Student: The target is a small metal-binding protein from Thermoplasmatales: MTYYFKCRDLGWDCSFEHHAEKREDLYPRIRIHFHYAHATNEISDEMMKKIDSVITEGERRDDLPI

The starting binder is an antibody Fv: VH: QVQLQQSGPRLVRPSQTLSLTCAISGDSVSSSSVTWSWIRQSPSRGLEWLGRTLYRSSWLNDYAVSVKSRITVNPDTSRNQFTLQLNSVTPEDTALYYCARLEHLIGNQLDIYWGQGTLVTVSS VL: QSALTQPASVSGSPGQSITISCTGTSSDDVDLYAVTWYQQHPDKAPKVLLYYVSFRESGVSSRFSGSKSGNTASLTISGLQAEDQADYHCSSLAKNPLDVFGGGTKLTVL

Modelled complex:
């Protein structure tokens, strides 16, 4: 089971995507991306709810990088 | 091709303001996918991140705690450049100053373009 | 002092593997998931080798690899070559939304 995050699903013009085998393993890289790309050094509880609402799950795709 | 061209004085007296400019070609300072940073390097202190400016619906800034009271990084959209101002300099601010363009890309790439570097000496 | 500690120097012979460490002073002070490694030859700006601990930048040889364990990230260079002689820097995120660098490591190829 693979978990997916696409930053554009938040309604932004942002091409960042990430996937992980465990849901909790998504958040470190999402946090780093927000710091560098969105000038967001602490993700608010409100934003975290939005992030959680757009995480999807499914079978691993063959074309995924690491 | 993105290029960053730095300009500014090479000698600044203590207590004065250090001002450097980074002119951008091949991209826009208001590009929503990038950040514009100043980094300095000295033999005794190594590399130090000083601050950044970026455009995300509005102009945003972040500064290193060590210089936060003295630093300003400003974009200039009409000239397609960004500047560093560091107030009240001391000899400890003597360093090689770089501007940099950082783009955090999808998946597996982090693009960084560096200016050529400007060695600034702070001395009486 | 830097929130990231690197050895001042390391050395190796051609063909060997070497490892350069980057240790945080506390896991609360530095986010090691954000570790980026840079190579810097004399009189040149730093060049990214790895980001997010272990992801190689485009065009970087697979001889460069990264890992982390506990409060330490590591850069390993296998099959050491003369052109690998350079300064190596690590960086990451710190508290109070600052990017921080380690003190740098001079690699000498004997």
């Amino acid at each position: 089971m693979t978990y997916y995050f696409k930053c554009r699903d938040l309604g932004w013009d942002c091409s960042f995507e990430h996937h992980a085998e465990k849901r909790e393993d998504l958040y470190p890289r999402i946090r780093i991306h927000f710091h560098y790309a969105h000038a967001t050094n602490e993700i608010s509880d409100e934003m975290m709810k939005k992030i959680d609402s757009v995480i999807t799950e499914g079978e691993r795709r063959d074309d995924l990088p690491i | 091709q993105v290029q960053l061209q730095q300009s500014g004085p090479r000698l600044v007296r203590p207590s004065q303001t250090l001002s450097l400019t980074c002119a951008i070609s091949g991209d826009s300072v208001s590009s929503s996918s990038v950040t514009w940073s100043w980094i300095r390097q000295s033999p005794s202190r190594g590399l130090e991140w000083l601050g950044r400016t970026l455009y995300r619906s509005s102009w945003l800034n972040d500064y290193a705690v060590s210089v936060k009271s003295r630093i300003t990084v400003n974009p200039d959209t009409s000239r397609n450049q960004f500047t560093l101002q560091l107030n009240s300099v001391t000899p400890e601010d003597t360093a090689l100053y770089y501007c940099a363009r950082l783009e955090h890309l999808i998946g597996n790439q982090l693009d960084i373009y560096w200016g050529q570097g400007t060695l600034v000496t702070v001395s009486s | 002092q830097s929130a990231l500690t690197q050895p001042a120097s390391v050395s190796g012979s051609p063909g060997q593997s070497i490892t350069i460490s980057c240790t945080g002073t506390s896991s609360d002070d530095v986010d090691l998931y954000a570790v980026t490694w840079y190579q810097q030859h004399p009189d040149k700006a730093p060049k990214v080798l790895l980001y997010y601990v272990s992801f190689r930048e485009s065009g970087v040889s697979s001889r460069f690899s990264g890992s982390k364990s506990g409060n330490t990230a590591s850069l390993t260079i296998s099959g050491l070559q003369a052109e690998d002689q350079a300064d190596y820097h690590c960086s990451s995120l710190a508290k109070n939304p600052l990017d921080v660098f380690g003190g740098g490591t001079k690699l000498t190829v004997l």

How does it sit?

Tutor: Every structure and outcome here is predicted, not measured. Numbering runs sequentially along the heavy chain (HC), light chain (LC) and target. LC Tyr33, Ala34, Tyr52 and Leu93 cover a helical target surface comprising Pro28, Arg29, Ile32, His35 and Tyr36. HC Arg52 hydrogen-bonds to the target's His35 backbone, while HC His104 and Ile106 reach toward its Ser15–Glu17 stretch. This is our first baseline.

Student: Is LC F55K favourable for binding?

Tutor: It looks neutral in the prediction. The CDR-L2 phenylalanine rests against target Arg29 and Ile66. Lysine gives that up and puts a positive charge near Arg29, but a new hydrogen bond from HC Arg56 to the target's Tyr36 backbone may compensate.

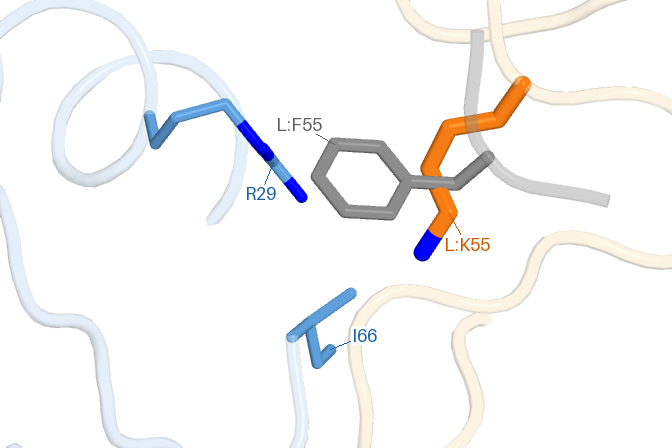
LC F55K, with the old side chain gray, the new one orange, and target Arg29 and Ile66 blue. Each close-up shows one of several predicted models, with close polar atoms joined by dashes; a bond that most other predictions lack is treated as absent in the text.

Student: How does HC R52T together with LC F55K alter recognition?

Tutor: Predicted recognition worsens, and no reliable pose emerges. Since F55K alone is tolerated, suspicion falls on threonine, probably too short to replace arginine's bond to the target's His35 backbone.

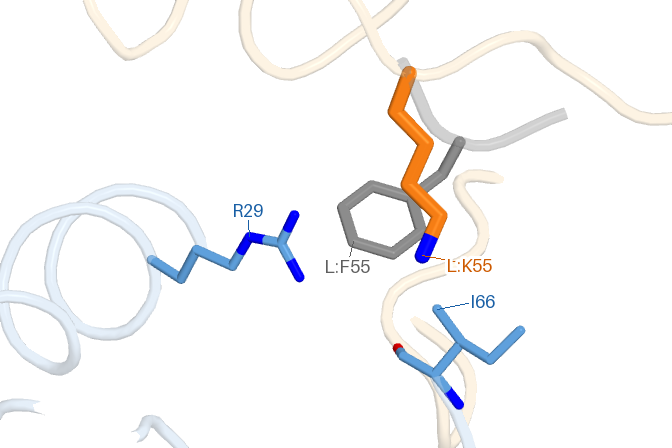
LC F55K beside target Arg29 and Ile66.

Student: How does HC L102F with LC A34K bind?

Tutor: More weakly than the baseline in the model, with no dependable placement. LC Ala34 sits against target Ile32, and HC Leu102 grazes target Tyr36. Either larger replacement could crowd the helix.

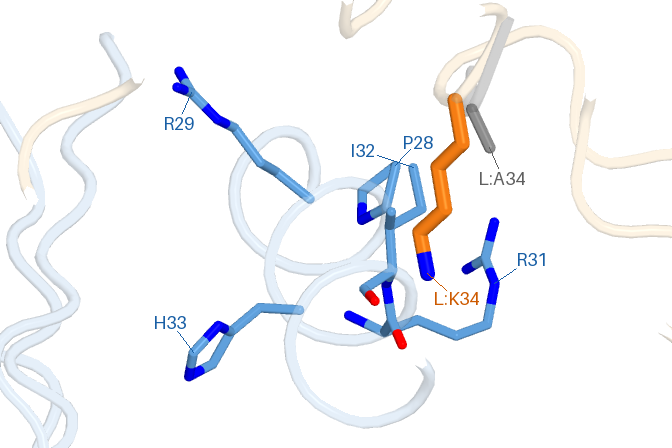
LC A34K overlaid on the baseline pose, near target Pro28, Arg29 and Ile32.

Student: What affinity change is expected from HC R52S?

Tutor: A decrease, and the pose becomes uncertain. This step isolates the CDR-H2 arginine. Serine can donate a hydrogen bond, but presumably cannot reach the target's His35 backbone.

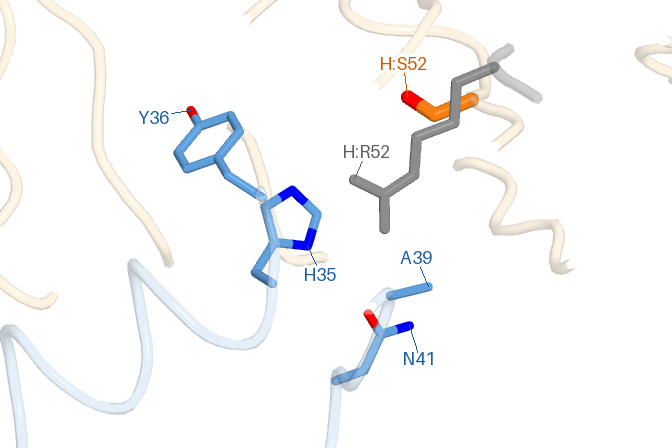
HC R52S beside target His35, Tyr36, Ala39 and Asn41.

Student: Does HC R52W with LC D99F outperform the baseline?

Tutor: No, it is predicted to underperform, without a convincing pose. Bulky rings replace two hydrogen-bonding residues, the arginine at target His35 and the aspartate at target Tyr36. Losing arginine might suffice, though the effects aren't separated.

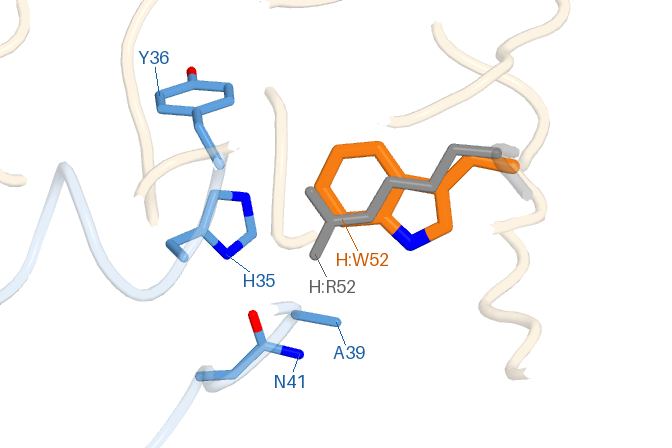
HC R52W overlaid on the baseline pose, near target His35 and Tyr36.

Student: Is LC P97H favourable or unfavourable?

Tutor: Neither, by the prediction. Proline only brushes target His35 and Asn41, whereas histidine settles against Asn41. The pose shifts and LC Leu93 loses target Tyr36, perhaps cancelling the gain.

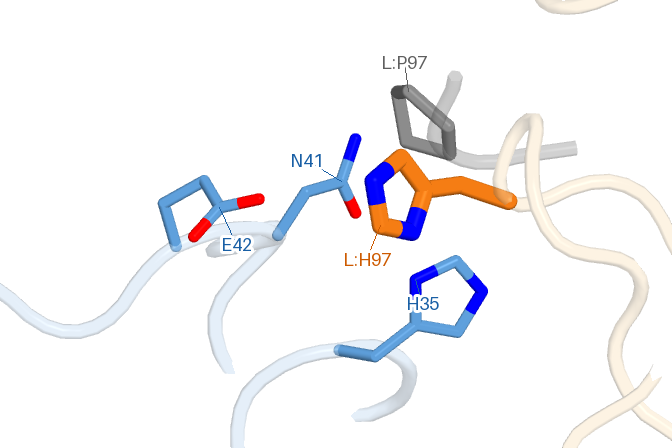
LC P97H beside target His35, Asn41 and Glu42.

Student: What do HC I106V and LC D99T do to recognition?

Tutor: Modelled recognition is about unchanged. The smaller valine loses isoleucine's packing against target Ser15 and Glu17, and threonine drops aspartate's hydrogen bond to target Tyr36. Neither original contact seems essential.

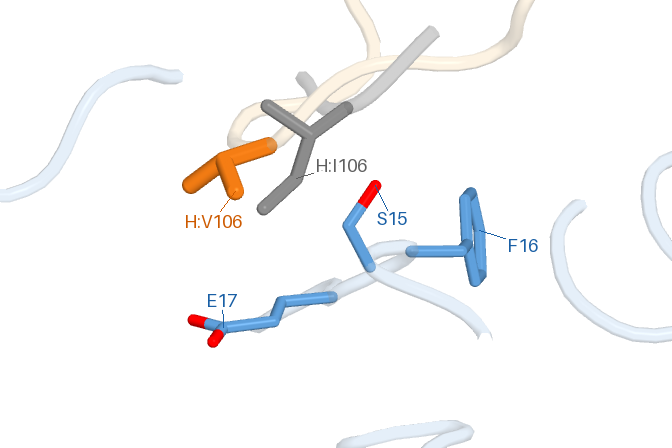
HC I106V beside target Ser15, Phe16 and Glu17.

Student: How does LC Y51V with LC Y52S compare?

Tutor: It is predicted to bind much as the baseline does. Neither residue at LC 51 makes steady contact. Serine keeps target Arg29 but loses Ile32. HC His104 picks up that isoleucine and HC Asn108 meets the arginine, possibly making up for the missing ring.

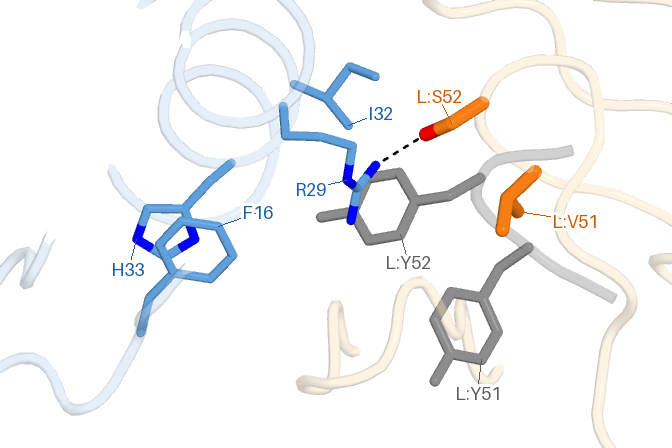
LC Y52S and Y51V with target Phe16, Arg29, Ile32 and His33.

Student: What affinity change should LC Y51F bring?

Tutor: None to speak of is predicted. This framework ring has no stable hold on the target here, with or without its hydroxyl.

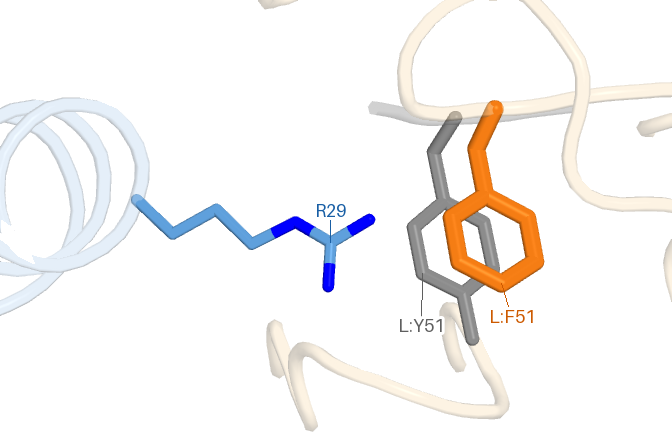
LC Y51F with target Arg29.

Student: Does HC L102I beat the baseline?

Tutor: No, computed performance is on par. Isoleucine branches closer to the backbone and lies against target Tyr36, which leucine only skims, but LC Leu93 loses contact with that same ring.

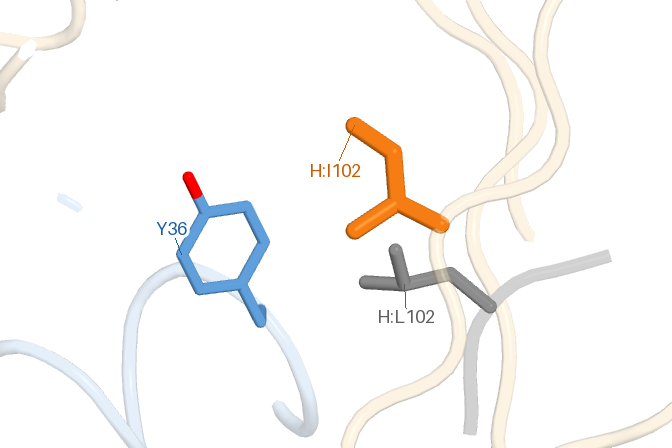
HC L102I beside target Tyr36.

Student: Is LC A34W with LC P97L favourable?

Tutor: Unfavourable, the model suggests, and it finds no trustworthy pose. Tryptophan may not fit where alanine meets target Ile32. However, replacing proline could also loosen CDR-L3, so neither mutation takes sole blame.

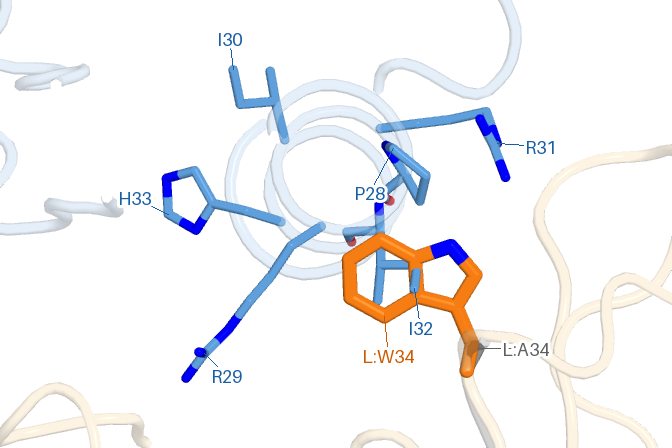
LC A34W overlaid on the baseline pose, with target Pro28 through His33.

Student: How does LC L93D alter recognition?

Tutor: It worsens in the prediction, leaving the pose unresolved. Leucine nestles among target Ile32, His35 and Tyr36. Aspartate would remove that hydrophobic packing and bury a charge, which is probably costly.

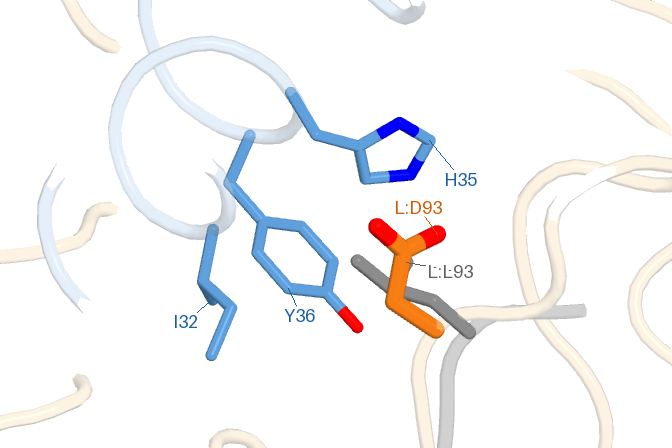
LC L93D overlaid on the baseline pose, near target Ile32, His35 and Tyr36.

Student: How does HC H104D with LC Y33L bind?

Tutor: More tightly, by prediction, so this pair becomes the baseline. Histidine lies against target Phe16, His33 and Tyr36. Aspartate preserves its hydrogen bond to His33 and adds a salt bridge to target Arg29, which also gains a hydrogen bond from HC Asn108. Leucine, like tyrosine, covers target Pro28. Meanwhile LC Phe55 loses target Arg29, and LC Asp99 loses its hold on target Tyr36. Charge pairing plausibly explains the gain, but neither mutation is tested alone.

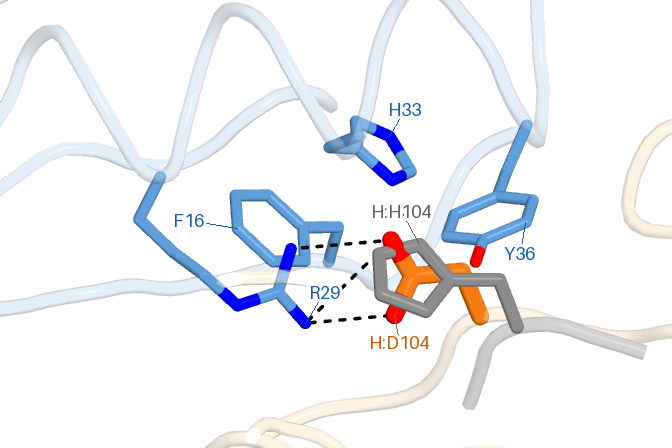
HC H104D beside target Phe16, Arg29, His33 and Tyr36.

Student: What is the expected affinity change on adding LC D99E?

Tutor: A large increase, and it joins the baseline. Glutamate carries the same charge one carbon farther out, yet like aspartate it only grazes target Tyr36. Elsewhere, LC Tyr51 now meets target Arg29 and Tyr36. The effect may be indirect; the contacts don't explain its size.

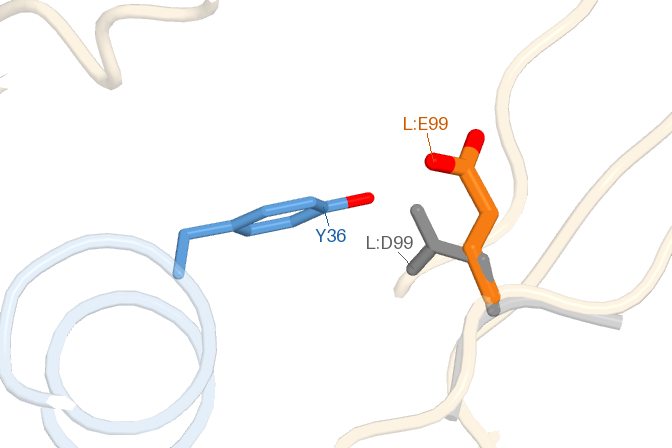
LC D99E with target Tyr36.

Student: Does LC K95L outperform that baseline?

Tutor: No, it is predicted to underperform by a wide margin. Lysine has no lasting target contact, while leucine leans on target Asn41. LC Asp31 gains target Ile32, but LC Leu33 loses target Pro28 and LC Tyr51 loses both its partners. A hydrophobic residue here may disturb how the LC sits.

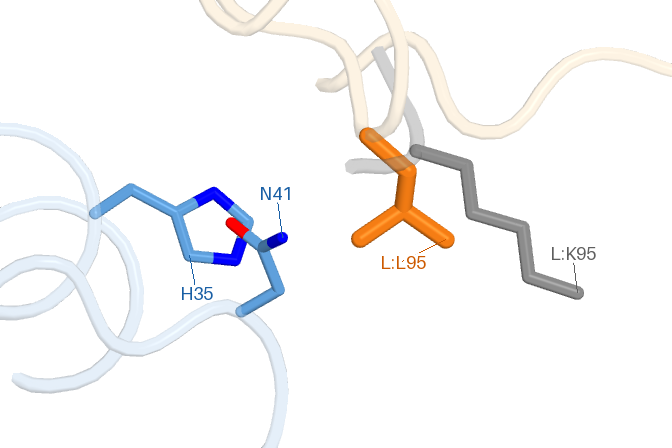
LC K95L beside target His35 and Asn41.

Student: Is HC L105H favourable?

Tutor: It looks neutral in the model, so leucine stays. Both side chains merely skim target Phe16 and Arg29. HC Ser33 gains a backbone bond at target Ala37, while HC Ser32 loses target Asp13 and LC Tyr51 loses target Arg29, apparently an even exchange.

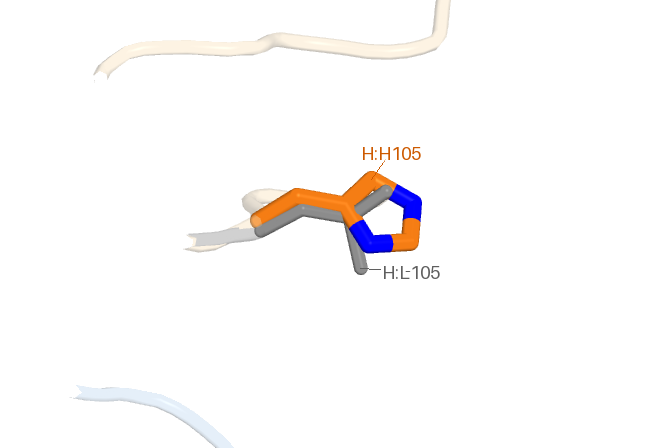
HC L105H, with no target residue close enough to draw.

Student: How do LC L93I and LC K95Q affect recognition?

Tutor: Predicted recognition is essentially unchanged, and the baseline stands. Isoleucine retains leucine's contacts with target Ile32, His35 and Tyr36, and polar glutamine just brushes target Asn41. LC Tyr51 loses both partners again, so that loss alone is unlikely to explain K95L.

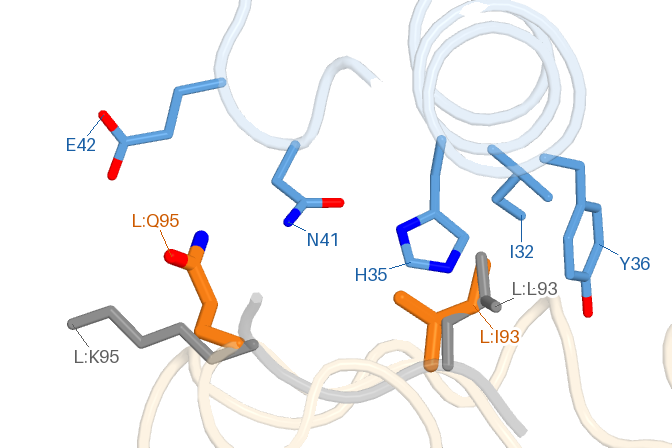
LC L93I and K95Q with target Ile32, His35, Tyr36 and Asn41.

Student: How does HC I106T bind compared with the baseline?

Tutor: It is modelled to bind more tightly, and is kept. Isoleucine rests against target Phe16 and Glu17. Threonine still touches Glu17 and also hydrogen-bonds to its backbone, which probably suits a small polar partner. HC Asp104 gains target Tyr36 and the CDR-H1 serines trade contacts, but that also happens with neutral L105H, making threonine's bond the likelier cause.

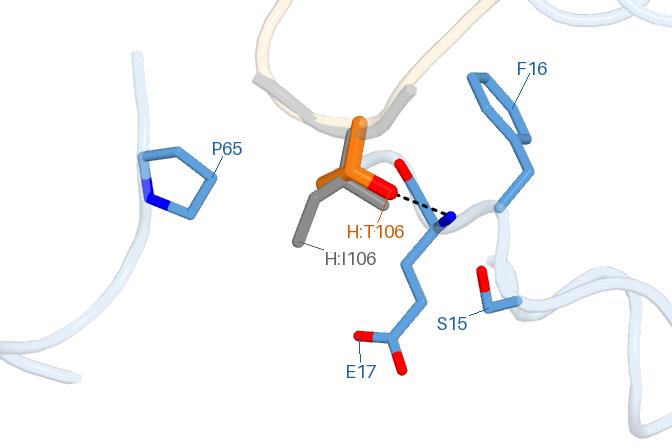
HC I106T beside target Ser15, Phe16, Glu17 and Pro65.

Student: Which design is best overall?

Tutor: The one carrying HC H104D and I106T with LC Y33L and D99E, predicted to bind far better than the start: VH: QVQLQQSGPRLVRPSQTLSLTCAISGDSVSSSSVTWSWIRQSPSRGLEWLGRTLYRSSWLNDYAVSVKSRITVNPDTSRNQFTLQLNSVTPEDTALYYCARLEDLTGNQLDIYWGQGTLVTVSS VL: QSALTQPASVSGSPGQSITISCTGTSSDDVDLLAVTWYQQHPDKAPKVLLYYVSFRESGVSSRFSGSKSGNTASLTISGLQAEDQADYHCSSLAKNPLEVFGGGTKLTVL

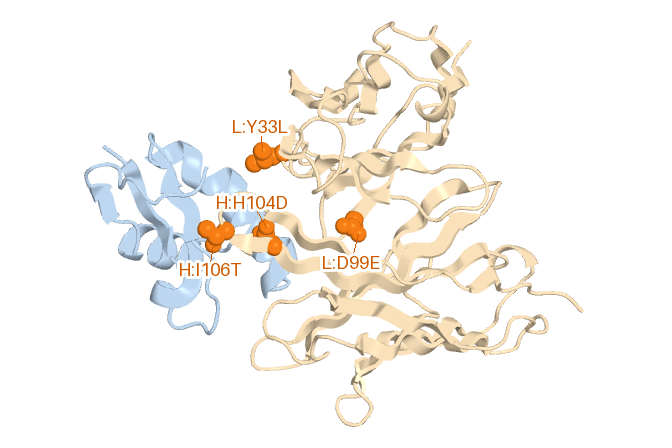
The final complex, with the target pale blue, the binder pale orange, and side chains that differ from the start as orange spheres.

Student: So what does this target want from a binder?

Tutor: The predictions favour hydrophobic cover for its helix, supported by polar anchors. Keep leucine or isoleucine at LC 93 against target Ile32, His35 and Tyr36, and the long arginine at HC 52 for the His35 backbone. Aspartate at HC 104, alongside leucine at LC 33, suits target Arg29 and His33, and threonine at HC 106 suits the target's Glu17 backbone. Glutamate is strongly preferred to aspartate at LC 99, for unclear reasons.

They argue against replacing HC Arg52, putting aspartate at LC 93, or putting leucine at LC 95. Keeping LC 34 small also looks prudent, though larger residues there appear only in paired mutations.